The target is the bacterial ribonuclease P protein component.

Target sequence: MAQQLDNAENTRASLNTFKADLQTLTKRQDFILASRGLKHSCETMIVQINQNDLGIIRVGFTCSKKVGNAVVRNRAKRRLRAIAREALPNLGRAGFDYVLIGRYGSTVSSEFKTLKNDFISALEALHLKSTGEA

Starting binder sequence: MVNFDNVENMSEEELLELGEEIGVDAPKYYEEAGEIAGPDATKDLVAIFILGDAFRAEKLQGNLYTKEQLKEMDRLLTILYKIEFPDVE

The two are predicted to dock like this:
């Protein structure tokens, strides 16, 4: 913990300066490309990741039409967006697209903390799997 | 020879057979679809997952599918995704 480098404050300042840009996926094609990547299922969401060539973090949110009407789906997406905005600045990796898929019932009904913990767990599992043990 | 033609019109049985042909656990995807979409999971969502796994396998191993098959898989995945996820931003 305290054993960060002597220039930890410069490193932290540099990391804050070079913290990956966070953009929202806007094109269906990008969501489809993420569906070809790695996937992790949690109680409250499904998370997909795919590498991009942009050097930034992008994130998308979607729900199947069967999750509910537009009001229900938009509520689910808002909750997913909120936890992603809290987690990805520190835990996301530049060069990855992330898609969070809302689930029937649980995405809307679960506590915010549960959604966030599920997302963090998914990120840990997916990032480990994606490195291929370098 | 694996045939992806008319995936959007395949029955549940046909999708299960397709999964077996390409080494995808289609029954698992019917379970996951139910978790995503609720008790009335759609075969379109299962097809999306099957196609996604087929693309992942091709990326990992290569030479599993012809260029024509990959183009048809991409077309079908695009169509099915639009139907199943109408609100994609």
């Amino acid at each position: 913990m305290a054993q960060q480098l002597d220039n930890a404050e410069n490193t932290r300042a540099s990391l804050n300066t070079f913290k990956a840009d966070l953009q929202t996926l806007t094109k269906r094609q990008d969501f489809i490309l993420a569906s070809r990547g790695l996937k992790h299922s949690c109680e409250t969401m499904i998370v997909q990741i795919n590498q991009n060539d942009l050097g930034i973090i992008r994130v998308g949110f979607t729900c199947s039409k069967k999750v509910g009407n537009a009001v229900v789906r938009n509520r689910a997406k808002r909750r997913l967006r909120a936890i992603a905005r809290e987690a990805l600045p520190n835990l996301g990796r530049a060069g990855f697209d992330y898609v969070l898929i809302g689930r029937y019932g649980s995405t809307v009904s679960s506590e915010f903390k549960t959604l966030k913990n599920d997302f963090i767990s998914a990120l840990e599992a997916l990032h480990l799997k994606s490195t291929g043990e370098a | 020879m694996v045939n992806f033609d008319n995936v959007e019109n395949m029955s549940e049985e046909e999708l299960l057979e397709l999964g077996e042909e390409i080494g995808v656990d289609a029954p698992k995807y019917y379970e996951e679809a139910g978790e995503i979409a609720g008790p009335d999971a759609t075969k379109d969502l299962v097809a999306i997952f099957i196609l996604g796994d087929a693309f992942r396998a091709e990326k990992l191993q290569g030479n599993l599918y012809t260029k024509e098959q990959l183009k048809e898989m991409d077309r079908l995945l695009t169509i099915l995704y639009k139907i199943e996820f109408p609100d994609v931003e």

Every structure and outcome here is a computed prediction, and none has been tested by experiment.

We begin with two replacements in the binder, Ala37→Asp and Asp74→Gln. Ala37, in helix 2, rests against the target's Lys66, and Asp74, in helix 4, forms a salt bridge with the target's Arg36. Compared with the starting binder, our reference, this design is predicted to be very harmful. It has no reliable bound arrangement, so we can only suspect the missing salt bridge or the new charge at a packed position.

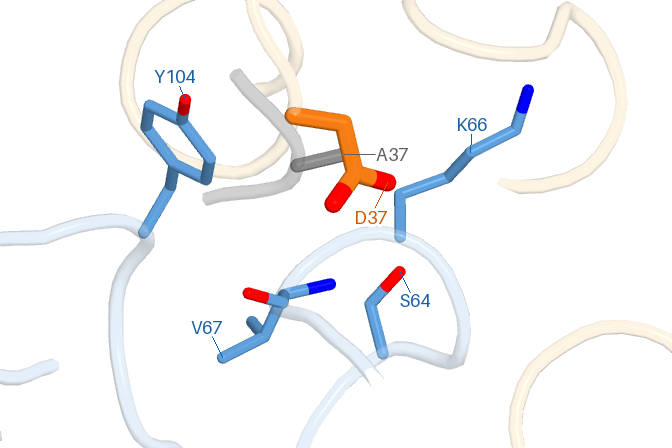
Ala37→Asp overlaid on the reference pose, with the old side chain gray, the new one orange, and target residues including Lys66 and Tyr104 blue. Each close-up shows one of several predicted models, with close polar atoms joined by dashes; only those that persist from model to model count as bonds in the text.

Next comes Phe85→Trp. Phe85 sits in the binder's tail loop, against the target's Thr62, Cys63 and Ser64. The result is a large predicted loss, and the binder cannot be placed with confidence. Tryptophan is still aromatic, so its larger ring may simply not fit.

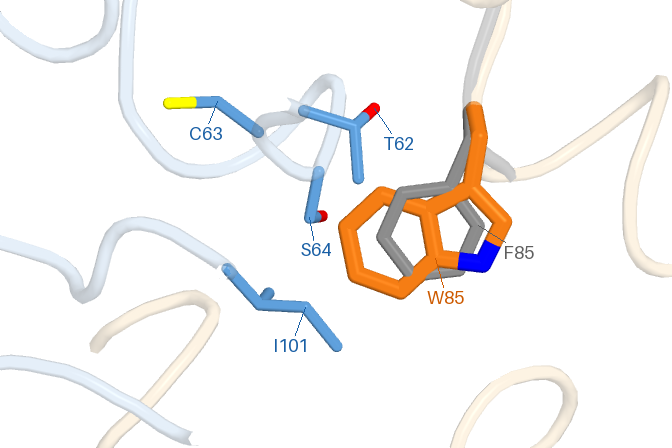
Phe85→Trp beside target Thr62, Cys63, Ser64 and Ile101.

Now take Lys71→Gln and Tyr81→Phe, both in helix 4. Lys71 has no lasting target contact, while Tyr81 lies against the target's Phe31 and Ile32. This design is predicted to bind much more tightly and becomes the reference. Phe81 keeps those partners and adds the target's Arg28 and Ser35. In helix 2, binder Ile36 settles against target Lys39 and Ser41, with a backbone hydrogen bond to the latter, while binder Glu32 and Glu35 lose their salt bridges. The repacking may help, but we cannot credit either replacement alone.

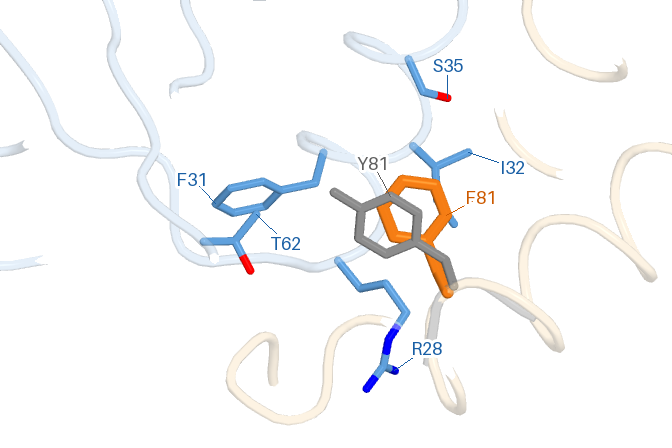
Tyr81→Phe among target Arg28, Phe31, Ile32 and Ser35.

Gly34→Ala adds a methyl group at a helix 2 position with no stable target contact. It is predicted to be deleterious. The alanine finds no partner either, but binder Ile36 leaves target Lys39 and Ser41 for its earlier partners, Ile46 and Tyr104. Perhaps glycine allows a local shape that alanine disfavors.

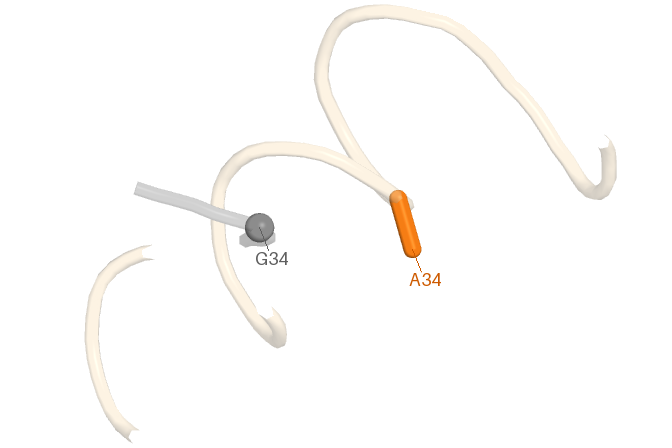
Gly34→Ala, with the old binder overlaid on the new pose and no target residue near enough to draw.

What about Asp53→Ser, in helix 3? The aspartate forms a salt bridge with the target's Lys39. The design is predicted to bind much more weakly. Serine makes no steady contact, binder Glu32 takes over the lysine, and binder Ile36 again moves to target Ile46. In this reference, the charge pair may help hold the neighboring contacts in place.

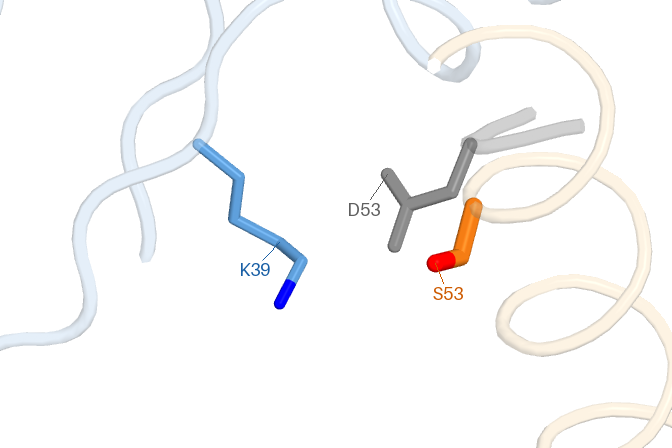
Asp53→Ser next to target Lys39.

We turn to Lys82→Glu, in helix 4, with Val88→Ile, in the tail. Lys82 touches the target's Arg28 despite their like charges, and Val88 contacts both that arginine and target Phe31. The pair is predicted to be very damaging. Glu82 still touches the arginine but forms no salt bridge, and Ile88 adds target Thr62. Binder Ile36 once more leaves target Lys39 and Ser41, a shift that may outweigh any relief of repulsion.

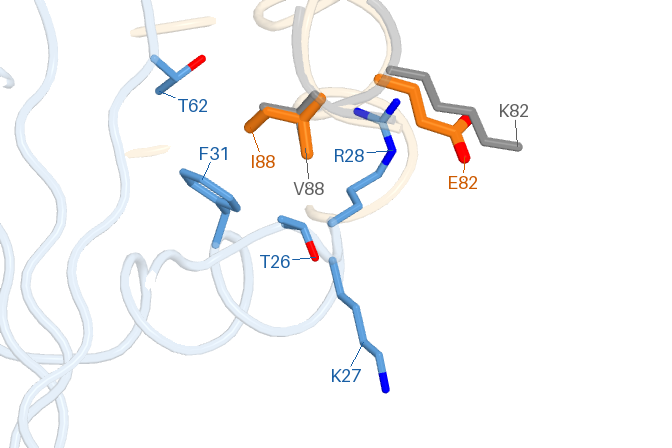
Val88→Ile and Lys82→Glu near target Arg28, Phe31 and Thr62.

Staying in helix 4, consider Leu77→Asp and Lys82→Tyr. Leu77 leans on the target's Ile32, and Lys82 on its Arg28. Here we get a large predicted loss, with no trustworthy model of the complex. A carboxylate against a hydrophobic side chain is a plausible cause, though the tyrosine could also contribute.

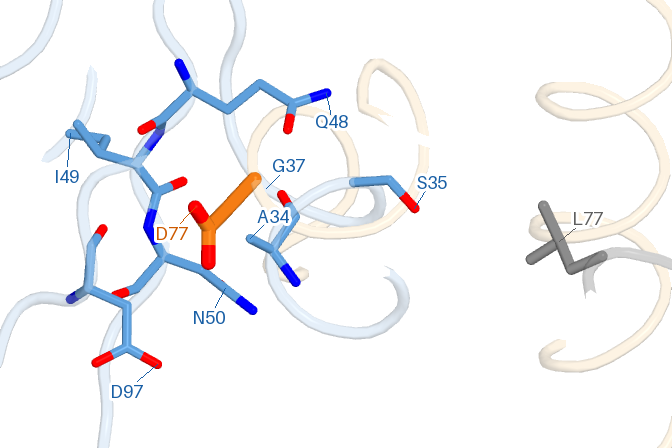
Leu77→Asp overlaid on the reference pose, with target Ser35, Gly37, Gln48 and Asn50.

Asp25→Asn removes a negative charge from a binder loop, at a position with no regular target partner. This is predicted to be highly beneficial, and the design becomes the reference. Asn25 has no partner either. Elsewhere, binder Glu84 gains packing against target Ser64, and binder Phe81 loses touch with target Ser35. These small changes do not explain so large an effect.

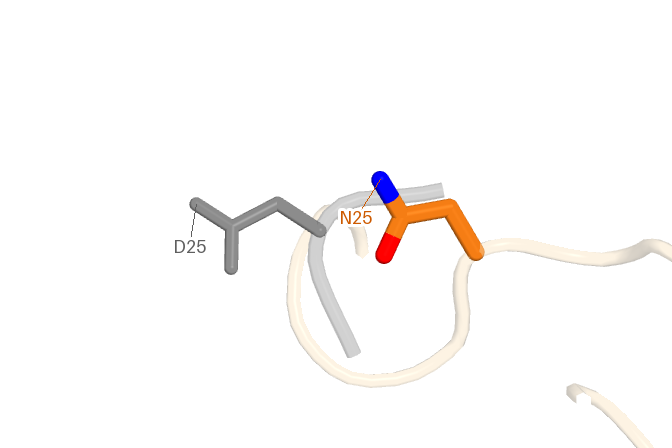
Asp25→Asn, with the old binder overlaid on the new pose and no target residue within drawing range.

The next design combines Thr42→Ser, Asp53→Ser and Phe81→Met. Thr42, in a loop, touches target Lys66; Asp53 pairs with target Lys39; and Phe81 meets target Arg28, Phe31 and Ile32. The combination is predicted to be neutral, so the reference stays. Ser42 keeps its contact, Met81 retains target Phe31 and Ile32, and the salt bridge disappears. Recall that Asp53→Ser was costly on its own. Its effect apparently depends on the surrounding sequence, and here binder Ile36 loses only its packing against target Ser41.

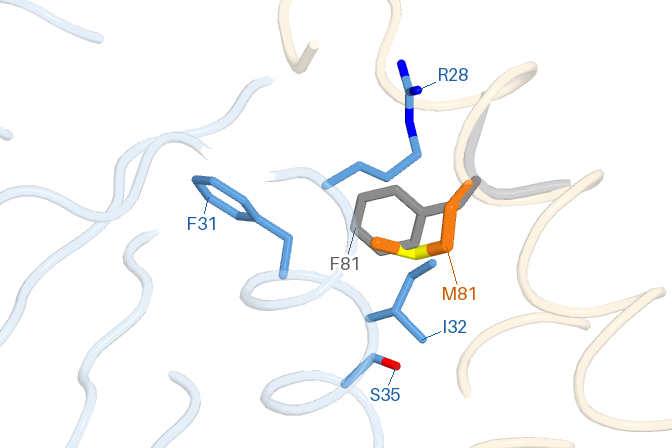
Phe81→Met beside target Arg28, Phe31, Ile32 and Ser35.

Now we have Arg56→Lys and Glu84→Ile. Arg56, in helix 3, lies along the target's Gly37 and Leu38 and forms a salt bridge with its Glu133. Glu84, in helix 4, hydrogen bonds to target Ser64 and, backbone to backbone, to target Lys65. The design is predicted to be strongly deleterious. Lys56 only grazes the target, while Ile84 keeps the backbone bond but loses the bond to the serine. Binder Asp44 also loses a salt bridge with target Lys65. Lost polar contacts at either replaced position could be responsible.

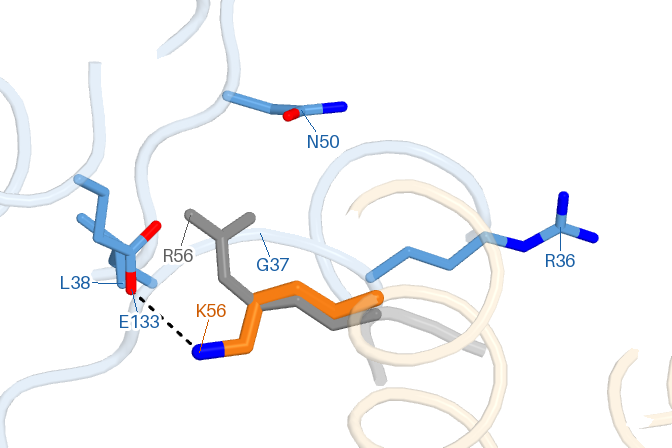
Arg56→Lys near target Gly37, Leu38 and Glu133.

Consider Gly19→Met, Gln61→Glu and Lys67→Glu, in helices 1, 3 and 4. None of the old residues consistently touches the target. Together the replacements are predicted to be helpful, and all are carried into a new reference. The new residues make no steady contacts, but binder Asp40 now reaches target Tyr104, and binder Phe81 regains target Ser35. Methionine may stabilize its helix better than glycine, or extra negative charge may suit this basic target.

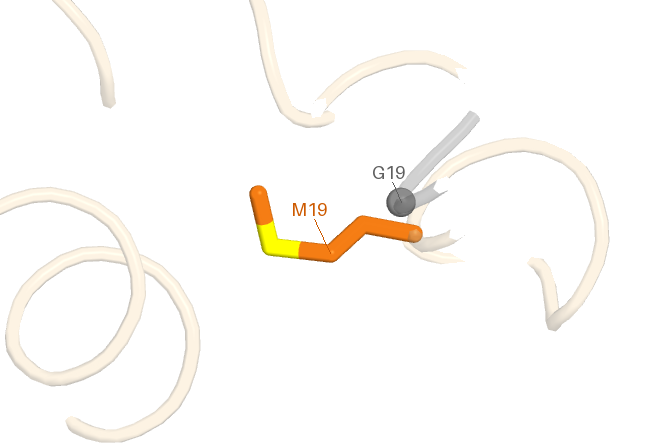
Gly19→Met, with no target residue close enough to show.

Another design brings Phe55→Glu and Lys59→Glu, in helix 3, together with Glu84→Arg. Phe55 rests on target Arg36, Lys59 brushes target Asn50, and Glu84 bonds to target Ser64 and Lys65. The predicted loss is large, and no dependable pose emerges. Removing the aromatic packing might be the cause, as might placing an arginine near the target's lysine.

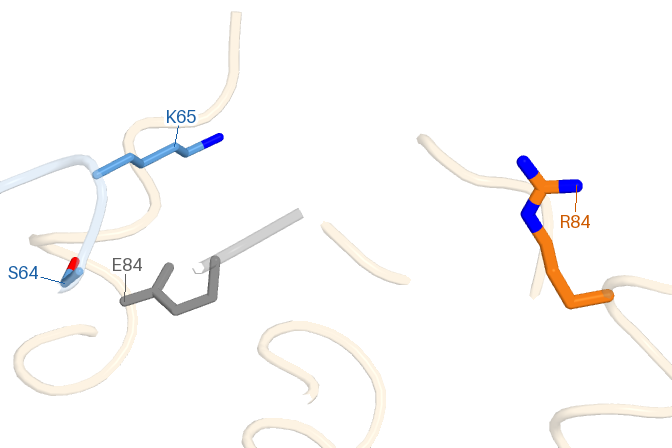
Glu84→Arg overlaid on the reference pose, beside target Ser64 and Lys65.

Next are Asp53→Leu and Pro86→Ile. Asp53 pairs with target Lys39, and Pro86, in the tail, sits against target Lys65. This design is predicted to be severely damaging, and its placement on the target is uncertain. Since an earlier design tolerates losing that salt bridge, leucine's hydrophobic bulk or the loss of proline's rigidity may matter here.

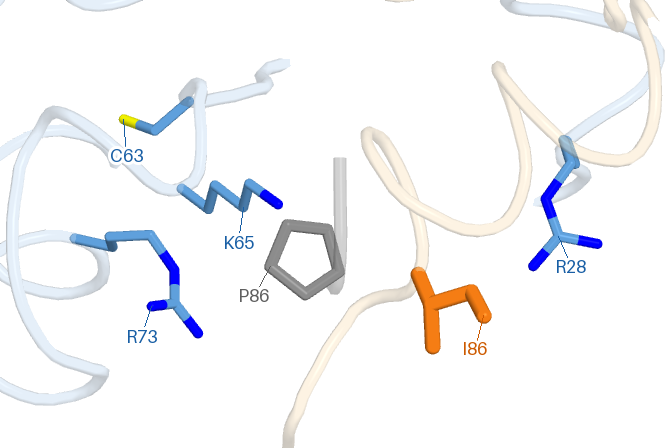
Pro86→Ile overlaid on the reference pose, near target Cys63, Lys65 and Arg73.

Phe81→Tyr restores the starting residue at a position that now touches the target's Arg28, Phe31, Ile32 and Ser35. It is predicted to be harmless, and the reference keeps phenylalanine. Tyrosine holds all those contacts except the serine. The hydroxyl thus seems to matter little here, which cautions us against attributing the earlier gain to its removal.

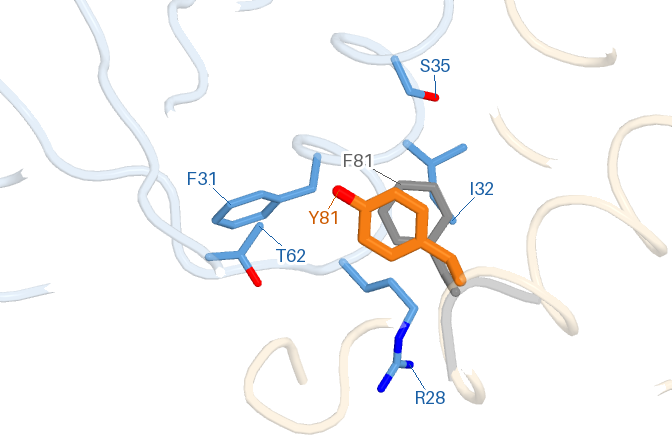
Phe81→Tyr among target Arg28, Phe31, Ile32 and Ser35.

In helix 3, we come to Phe49→Met. The ring lies across the target's strand residues Lys39, Ile46 and Ile101. The replacement is predicted to be tolerated, leaving the reference unchanged. Methionine keeps target Lys39 and Ile46, though not Ile101, so a long, flexible hydrophobic chain can probably do much of the ring's job.

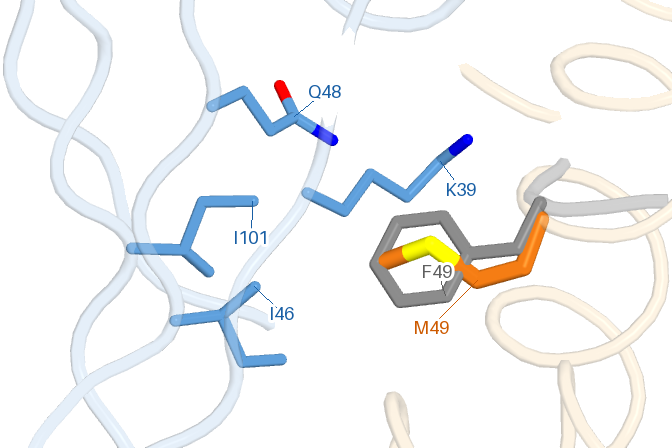
Phe49→Met facing target Lys39, Ile46, Gln48 and Ile101.

Now combine Pro39→Glu, Asp53→Arg and Phe85→Thr. Pro39, in a loop, skims target Arg103; Asp53 pairs with target Lys39; and Phe85 covers target Thr62, Cys63, Ser64 and Ile101. This is predicted to be very harmful, with no convincing bound structure. Arginine could repel the lysine, and threonine would probably leave much of the ring's space empty, but we cannot separate the effects.

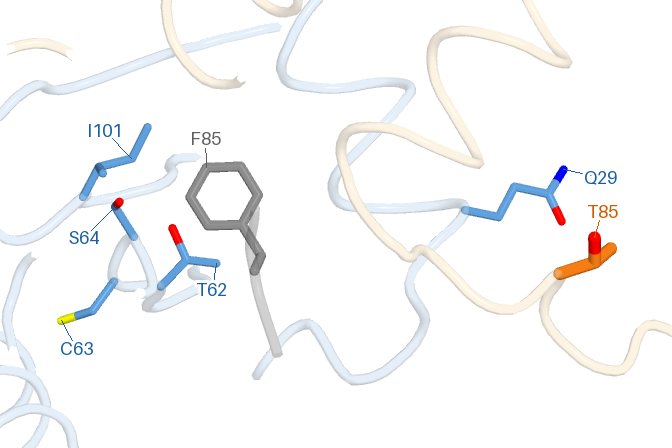
Phe85→Thr overlaid on the reference pose, with target Thr62, Cys63, Ser64 and Ile101.

Pro27→Ala changes a helix 2 residue that has no persistent target contact. It is predicted to be neutral and is not carried forward. The contacts stay as they are, suggesting that the interface does not depend on this proline.

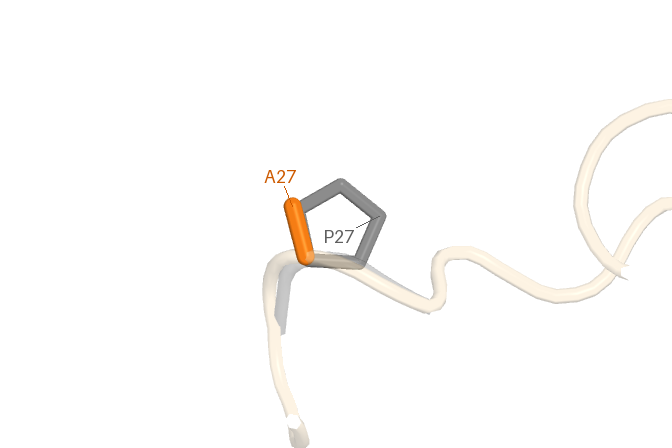
Pro27→Ala, with no target residue near enough to appear.

Take Gly52→Gln, in helix 3, with Pro86→Glu and Glu89→Ser, in the tail. Gly52 lightly touches target Ser35 and Arg36, Pro86 rests on target Lys65, and Glu89 grazes target Thr26 and Arg28. The design is predicted to bind far more weakly. Yet new bonds appear: Gln52 to target Ser35 and Gln48, Glu86 to target Arg28 and Arg73, and Ser89 to target Leu25 and Phe61. Binder Asp87, meanwhile, loses its packing against target Lys77. The tail seems to rearrange, perhaps at a cost the new bonds cannot repay.

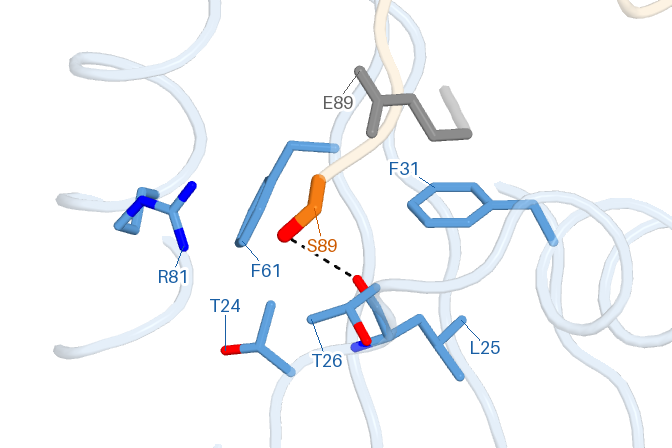
Glu89→Ser, with the old binder overlaid on the new pose, near target Leu25, Phe31 and Phe61.

With Phe49→Leu, we return to the ring that spans target Lys39, Ile46 and Ile101. The outcome is a large predicted loss. Leucine makes only glancing contact with the lysine, and binder Ile36 slips back to target Ile46 and Tyr104. Given that methionine is tolerated, the shorter, branched leucine probably lacks the necessary reach.

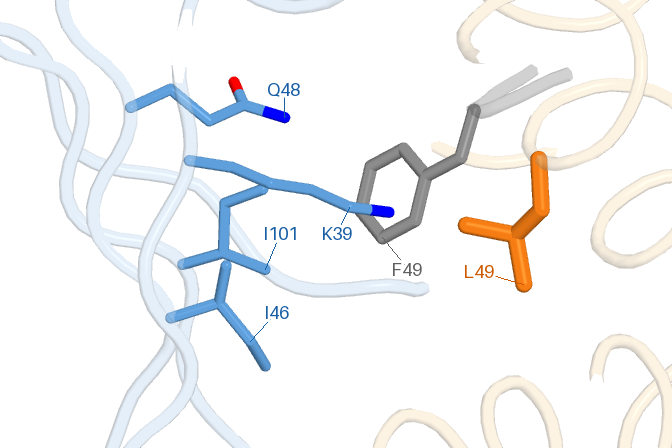
Phe49→Leu facing target Lys39, Ile46, Gln48 and Ile101.

The best design overall carries Gly19→Met, Asp25→Asn, Gln61→Glu, Lys67→Glu, Lys71→Gln and Tyr81→Phe. It is a large predicted gain over the start, and its interface is modelled with confidence.

Final binder sequence: MVNFDNVENMSEEELLELMEEIGVNAPKYYEEAGEIAGPDATKDLVAIFILGDAFRAEKLEGNLYTEEQLQEMDRLLTILFKIEFPDVE

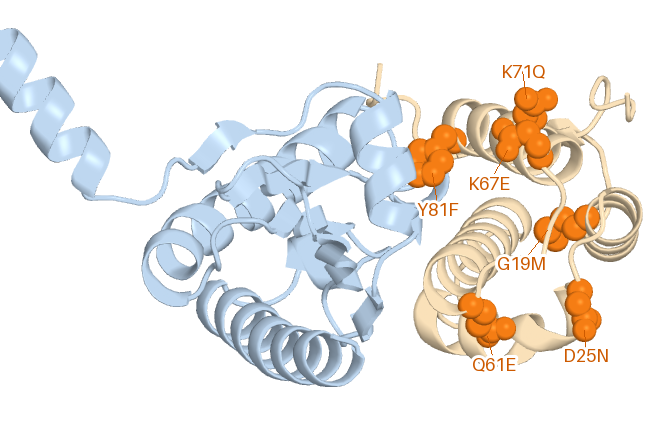
The whole final complex, with the target pale blue, the binder pale orange, and side chains that differ from the start as orange spheres.

So what does this target want? The predictions favor hydrophobic side chains of the right shape. Binder position 49 needs the reach of phenylalanine or methionine to meet target Lys39 and Ile46. Position 85 does best with phenylalanine against target Thr62 through Ser64 and Ile101. Position 81, over target Phe31 and Ile32, accepts phenylalanine, tyrosine and, in one combination, methionine, with binder Leu77 packed alongside.

Around these, the favored designs keep polar partners: binder Asp74 with target Arg36, binder Asp87 with target Arg73 and Lys77, binder Arg56 with target Glu133, and binder Glu84 with target Ser64. Binder Asp53 with target Lys39 is worth keeping, although one design manages without it. The predictions also favor glycine at binder position 34 and binder Ile36 seated against target Lys39 and Ser41. Positions outside the interface deserve attention too, since most of the retained replacements make no steady target contact.

The predictions argue against leucine at binder position 49 and tryptophan at 85. Less certainly, because those replacements come in groups, they also argue against putting charges at the binder's packing positions 55 and 77, or giving up its Pro86.